Mutating a nanobody against a gamma-glutamylcyclotransferase family protein

An arginine stands out on one helix of the target, a gamma-glutamylcyclotransferase family protein from a Syntrophomonadaceae bacterium, because every CDR loop of the starting nanobody reaches it. Beside it, a phenylalanine and the leucines of another helix form a hydrophobic patch. All structures and effects on binding described here come from computation, not experiment.

Target sequence: MGELVFVYGTLMREQGNHRRFFQGNPEVEFVDEGVVEGLGLYKVAAGYPGAVREKGAFTRGEVFRVSRRVLRSLDLLEDEGDLYIRRKTQVRLQSGAMVEAWVYLWNRKPDPKTRVSEHEQPWCSSSPTGKRIL

Starting nanobody: QVQLQESGGGLVQPGGSLRLSCAASGSTSKILLMGWYRQAPGKQREQVATILVYGTGRYADSVKGRFTISRDNAKNTVYLQMNSLKPEDTAVYYCNAFLLLRERSLGDSWGQGTQVTVSS

Computed backbone of the complex, before any changes:
Amino acid sequence: MGELVFVYGTLMREQGNHRRFFQGNPEVEFVDEGVVEGLGLYKVAAGYPGAVREKGAFTRGEVFRVSRRVLRSLDLLEDEGDLYIRRKTQVRLQSGAMVEAWVYLWNRKPDPKTRVSEHEQPWCSSSPTGKRIL
Amino acid sequence: QVQLQESGGGLVQPGGSLRLSCAASGSTSKILLMGWYRQAPGKQREQVATILVYGTGRYADSVKGRFTISRDNAKNTVYLQMNSLKPEDTAVYYCNAFLLLRERSLGDSWGQGTQVTVSS
């Protein structure tokens, strides 16, 4: 039994937190790439993005199936209830299917100057390498 | 600030077992995951096993089936049960905690390391 989560930042494959939280985790399964309509994407800090509801925008990302335990750990990472708010939304998968998934929405007003245009998505860290912490 | 105290290292024969412990103290509510890394002479530090505060363990391919990571959240302690030890497991083993810092910046805390030697 698992929960679908749509990620659009550091948890996507090839991004810094994917290695630590998802890669090799038997409670996590990649499902597909996807798009959420009605979300605008912003560089809310150095090193990670945030998405907010925005008519006419979309945000590209990836859908994973995770256990409820992993979802609880993601809530800690995302500071759920303060910095991000977790909500269900409809995701259009690359396969064409529509699924309902959890999304972490930025819970602050973003600076319009930090908007990531749809052409520049999916989001990517500006660092060409994640630092090898190991 | 999080401080990590490792224990349980030592000298063991091939095929033997050891159990490493790492107790975390300080601002432990900010810990997102903990793990064990190791560094053999002349090699880079490598991940051995990690565990999310809510989740199961993950393992390097070289230790799958032989090592088990577990966590006691009440004690903020992580354990590495190391079975069927081989000479190539010889290394200094480091405990790591990955932390949520202020304003969602992320950081690591490291233990001082404990030597594991597997030798006839």

Numbering is sequential along each chain and follows no antibody scheme. The arginine is target R20, and the patch is target F21, L76 and L77. Each variant is compared with the parent sequence, meaning the best design up to that point.

Binder L100, in CDR3, only grazes target L76 and L77. Is L100E bad news for binding? Yes, predicted binding suffers, and the parent sequence stays. The variant has no reliably modelled pose, but a negative charge may be unwelcome so near target D79.

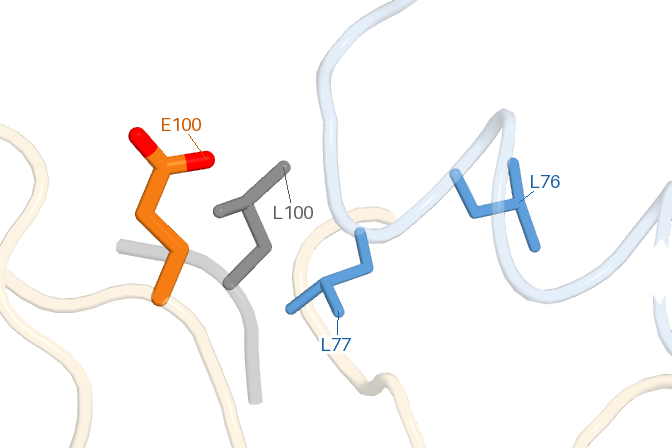
L100E is shown beside target L76 and L77, with the old side chain gray, the new one orange and target residues blue. Only one of the repeated predictions is pictured each time, with dashes for its possible hydrogen bonds; only those that persist from model to model count as bonds in the text.

Also in CDR3, binder L106 rests against target L77. Does the L106Y variant still hold onto the target as well as before? Yes, about as well in the prediction, and the mutation is not kept. Tyrosine still meets L77 and adds a hydrogen bond to target N17, while binder R58 stops packing against target R20. The gain and loss may offset each other.

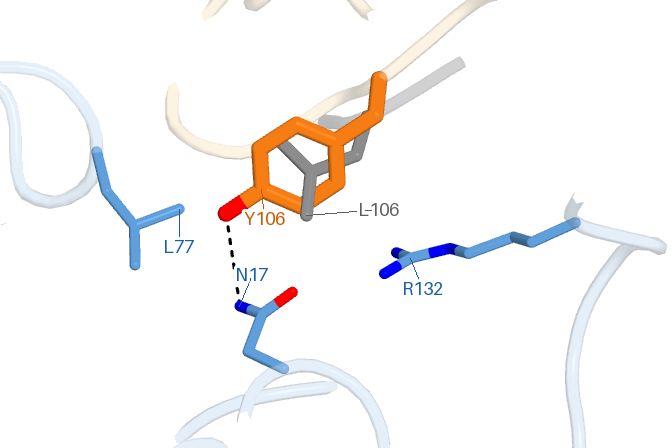
L106Y is shown with target N17, L77 and R132.

In CDR2, binder Y54 lies along target R69, R72 and L76, and its backbone hydrogen bonds to target S73. What happens to affinity when Y54S is introduced? Predicted affinity falls sharply, so tyrosine stays. No dependable pose emerges. Serine could offer the same backbone bond, which suggests that the missing piece is the ring's broad cover of the helix.

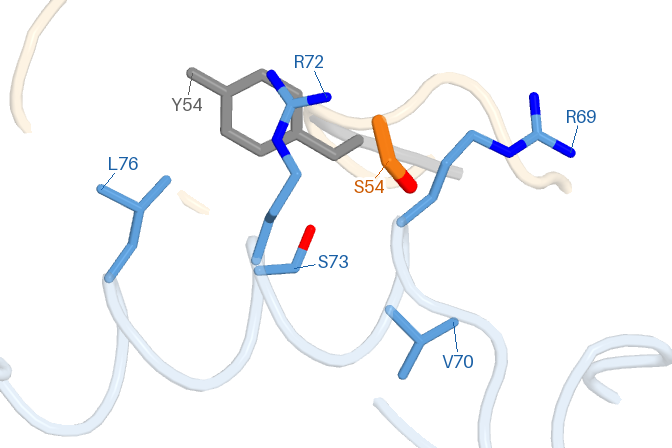
Y54S is laid onto the earlier design's pose, with target R69, V70, R72, S73 and L76.

Next door, binder V53 leans on target L76. Is V53T bad news for binding? No, good news: predicted binding rises, and this variant becomes the parent sequence. Threonine keeps the L76 contact. Binder Y54 gains a hydrogen bond to target R72, and binder T56 and L100 now pack against target P26 and D79, respectively. Meanwhile, T56 loses its side-chain hydrogen bond to target E27, and binder R58 its packing against target R20. A more polar residue of similar shape may let the loop settle more favorably.

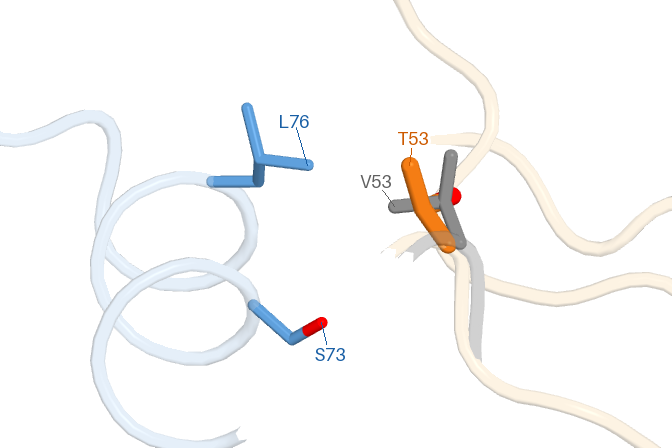
V53T is shown with target S73 and L76.

Binder R104, in CDR3, lies against target Y48 and L83 and forms a salt bridge with target E78. Does the R104F variant hold on as well as before? No, it is predicted to hold on far less well and is dropped. Its placement is uncertain. A rigid, neutral ring probably cannot replace arginine's combination of flexible reach and positive charge.

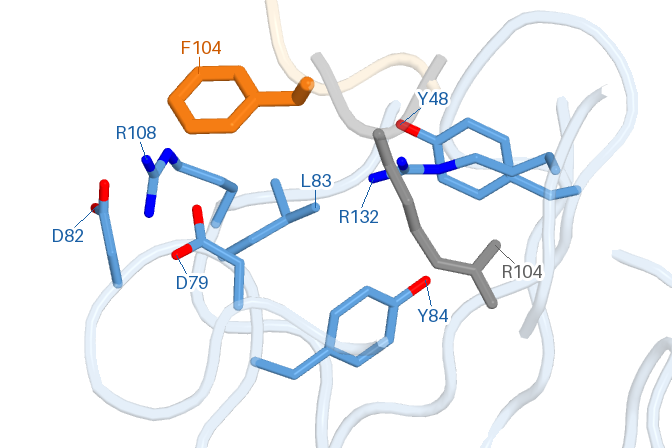
R104F is shown among target residues including Y48, D79, D82 and L83.

Back at binder L106, which contacts target L77, what does L106Q do to affinity? Computed affinity holds roughly steady, and the parent sequence is unchanged. Glutamine only brushes target N17 and L77. Since tyrosine also makes little difference, this position seems to contribute little.

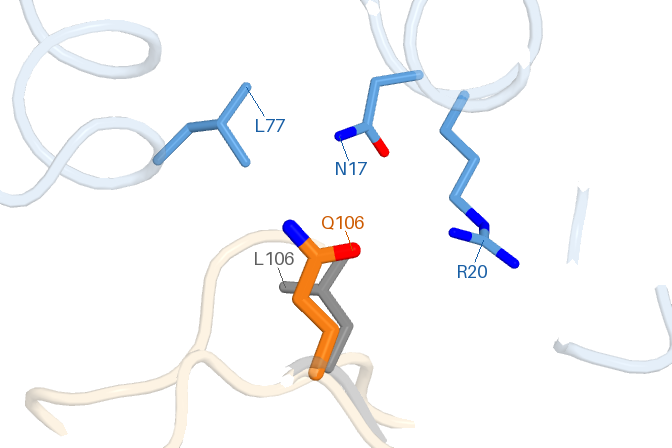
L106Q is shown with target N17, R20 and L77.

Binder L52, in CDR2, nestles against target F21 and S73. Does L52V spell trouble for binding? Yes, predicted binding suffers badly, and leucine is retained. The variant cannot be placed with confidence. Valine is hydrophobic too, but it is shorter and branches nearer the backbone, so it may fail to reach F21.

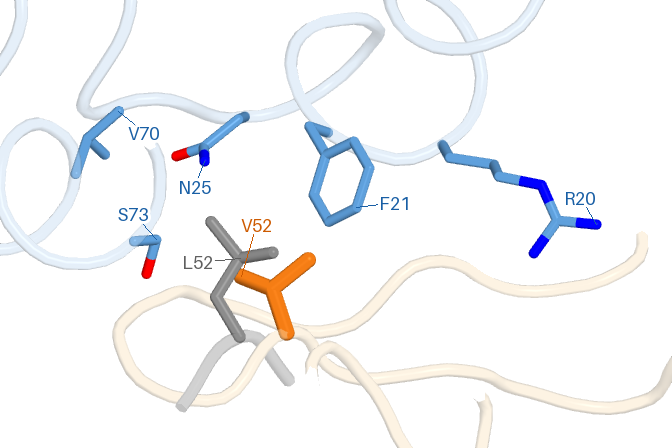
L52V is shown with target R20, F21, N25, V70 and S73.

Further along CDR2, binder T56 touches the target loop at P26 and E27, with a hydrogen bond from its own backbone to E27. Does the T56G variant still grip the target as well? Yes, and even better by prediction, so T56G joins V53T in the parent sequence. Glycine gives up the packing but keeps the backbone bond. With no new contact to explain the gain, added backbone freedom or relief of crowding is a plausible cause.

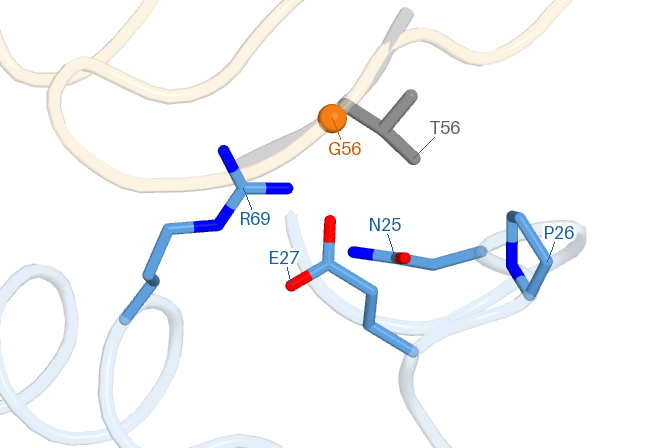
T56G is shown with target N25, P26, E27 and R69.

In CDR1, binder L33 sits against target R20 and F21. What happens to affinity with L33I? Predicted affinity stays about level, and the mutation is not carried forward. Isoleucine meets the same residues, so this spot apparently accepts either branching pattern.

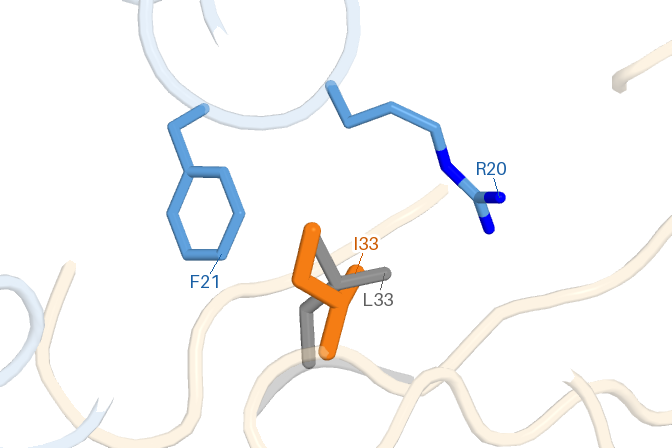
L33I is shown with target R20 and F21.

Its CDR1 neighbor, binder L32, spans target F21, L76 and L77. Is L32I bad news for binding? Yes, modelled binding suffers greatly, and the variant is set aside. Isoleucine keeps F21 and L77 but loses L76. The swap tolerated at binder position 33 is costly here, probably because moving the branch spoils a close fit across the patch.

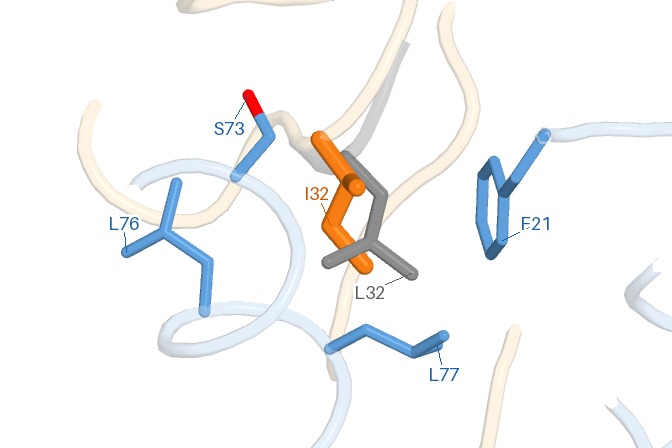
L32I is shown with target F21, S73, L76 and L77.

Binder Y54 now covers target R69, R72, S73 and L76, hydrogen bonding to R72 and, through its backbone, to S73. Does the Y54R variant hold on as well as the parent sequence? No, its predicted hold is much weaker, and tyrosine stays. No trustworthy pose is found. Like serine, arginine lacks the aromatic ring, and it may also be repelled by target R69 and R72.

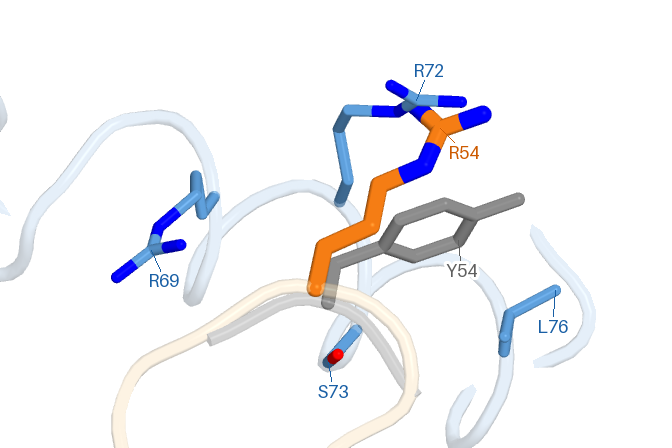
Y54R is laid onto the earlier design's pose, with target R69, R72, S73 and L76.

Returning to binder L32 on target F21, L76 and L77, how does affinity respond to L32F? Computed affinity drops steeply, and the mutation is discarded. The binding arrangement is unresolved, but phenylalanine may be too bulky for the space leucine fills.

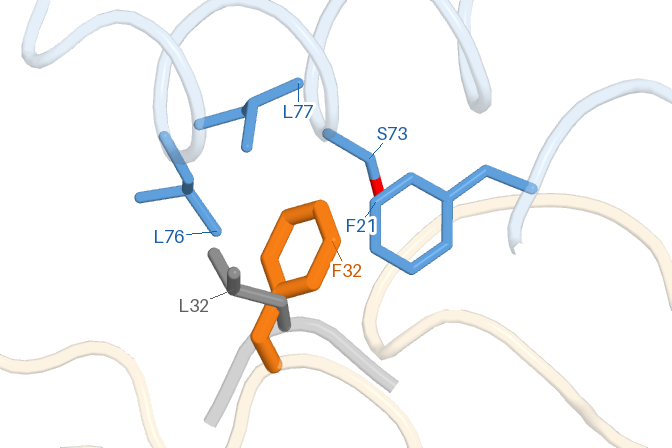
L32F is shown with target F21, S73, L76 and L77.

On that same patch, is swapping the binder's leucine for an amide, L32Q, bad news? Yes, predicted binding suffers heavily, and L32 remains. There is no convincing pose to inspect, though burying a polar group among hydrophobic side chains is likely costly. Together, the variants here suggest that both shape and hydrophobicity matter.

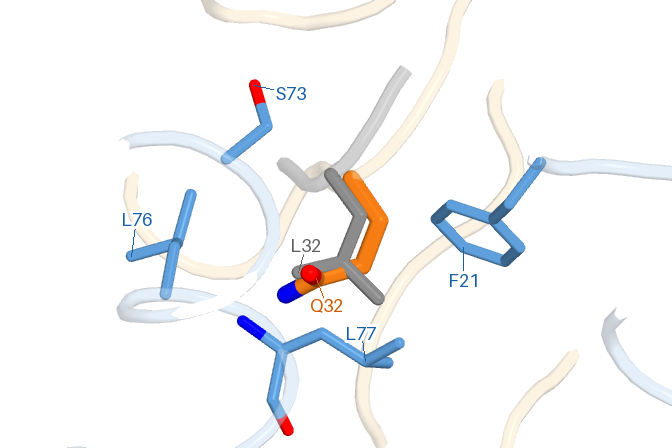
L32Q is shown with target F21, S73, L76 and L77.

Binder R104 still pairs with target E78 and rests on target Y48 and L83. Does the R104I variant hold on as well as before? No, it is expected to hold on far less well, so arginine stays. Isoleucine meets target A45, Y48 and L83 but cannot make the salt bridge, and binder L33 loses its packing against target R20 and F21. As with phenylalanine, hydrophobic contact alone seems a poor substitute for a long, charged side chain.

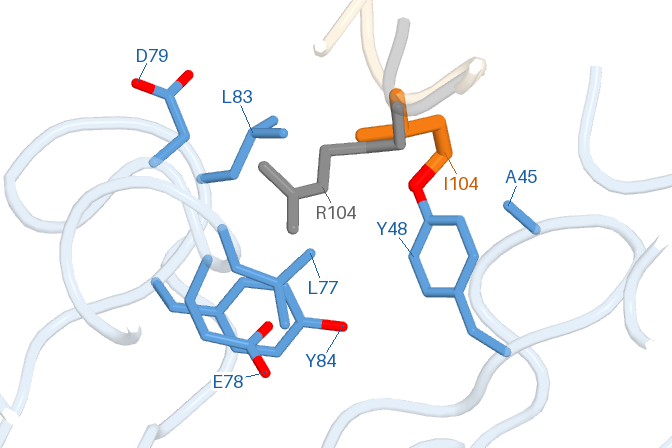
R104I is shown among target residues including A45, Y48, E78 and L83.

Binder G55, in CDR2, makes only glancing contact with target E27 and R69. What happens to affinity when G55Q is introduced? Predicted affinity falls a long way, and glycine is kept. With no reliable pose, contacts cannot explain this. The loop may need a backbone shape that favors glycine, or may lack room for a side chain.

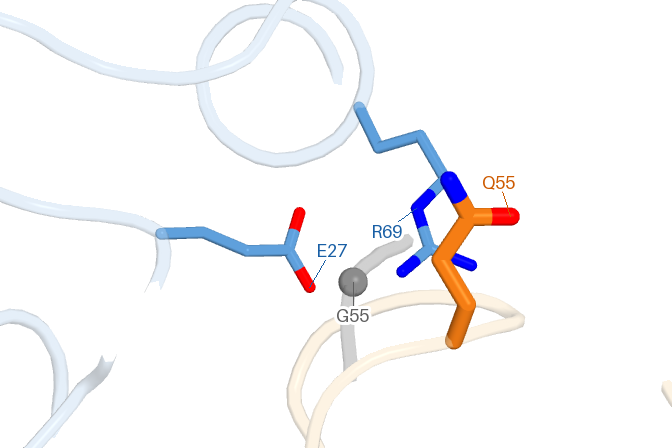
G55Q is laid onto the earlier design's pose, with target E27 and R69.

Binder G56 engages target E27 through a backbone hydrogen bond. Is G56V bad news for binding? Yes, computed binding suffers severely, and the parent sequence stands. Valine keeps the bond and packs against target P26 and E27, as threonine did, so the contacts do not account for the loss. Both residues branch next to the backbone and both trail glycine, hinting that such side chains strain this loop.

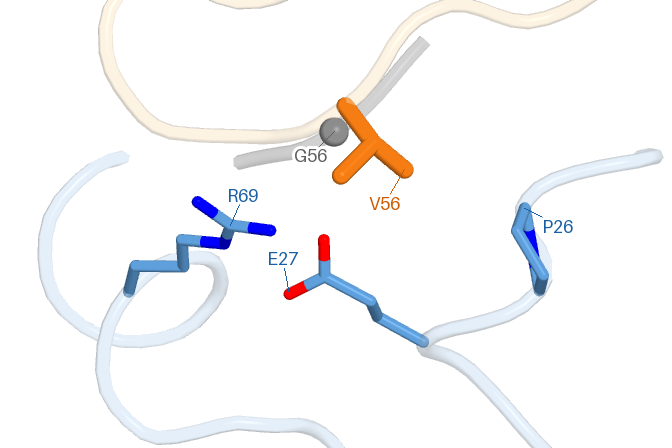
G56V is shown with target P26, E27 and R69.

In CDR3, binder L100 skims target L76 and L77. Does the L100K variant still hold onto the target as well as before? Yes, and far better in the prediction, so it becomes the parent sequence. Lysine hydrogen bonds to the backbone of target L76 and forms a salt bridge with target D79, although binder Y54 no longer packs against L76. Given that glutamate fares worse than leucine here, positive charge probably suits this helix end and the acidic loop beyond it.

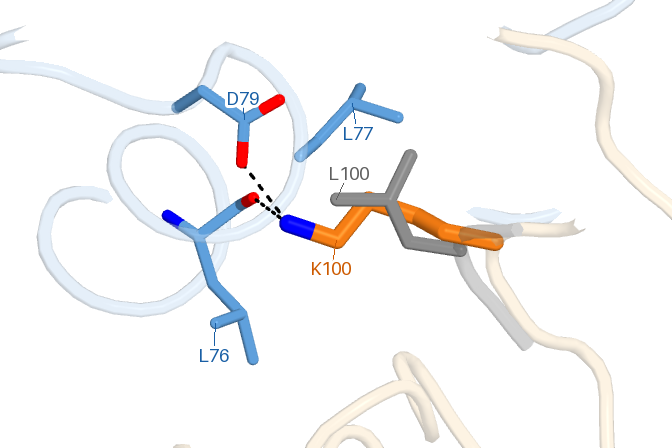
L100K is shown with target L76, L77 and D79.

The best design overall is V53T/T56G/L100K. It is predicted to bind far better than the starting nanobody, and its interface is modelled with confidence.

Final sequence: QVQLQESGGGLVQPGGSLRLSCAASGSTSKILLMGWYRQAPGKQREQVATILTYGGGRYADSVKGRFTISRDNAKNTVYLQMNSLKPEDTAVYYCNAFLKLRERSLGDSWGQGTQVTVSS

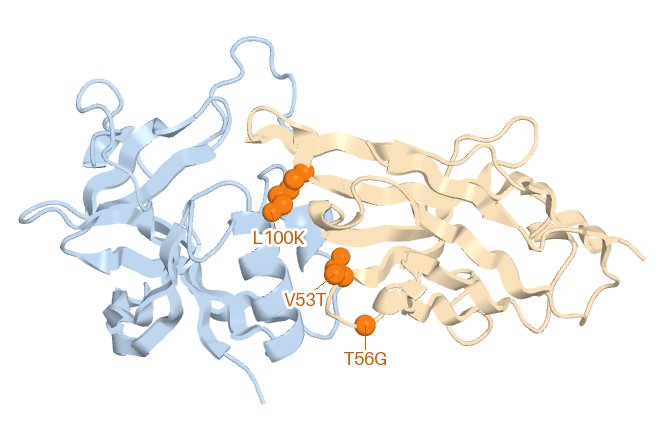
The whole final complex is shown with the target pale blue, the binder pale orange and the side chains that differ from the start as orange spheres.

What does this target want from a binder? The predictions favor a closely fitted hydrophobic center, with binder L32 across target F21, L76 and L77, binder L52 against F21, and the ring of binder Y54 along target R69, R72 and S73. Around target R20, binder L33 and F98 provide packing, D108 a salt bridge, N96 a hydrogen bond and R58 hydrogen bonds to the target backbone. Of that group, only L33 is tested, and isoleucine serves about as well.

In the binder's CDR2, the predictions favor threonine at 53 and glycine at 55 and 56. In CDR3, they favor long, positive side chains: K100 facing target D79, and R104 over target Y48 and L83, although its salt bridge to target E78 is absent from the final model. Binder position 106 accepts leucine, tyrosine or glutamine.

The predictions argue against reshaping binder L32 or making it polar, shortening L52, removing the ring at 54, adding bulk at 55 or 56, placing an acid at 100, and trading R104 for a hydrophobic residue.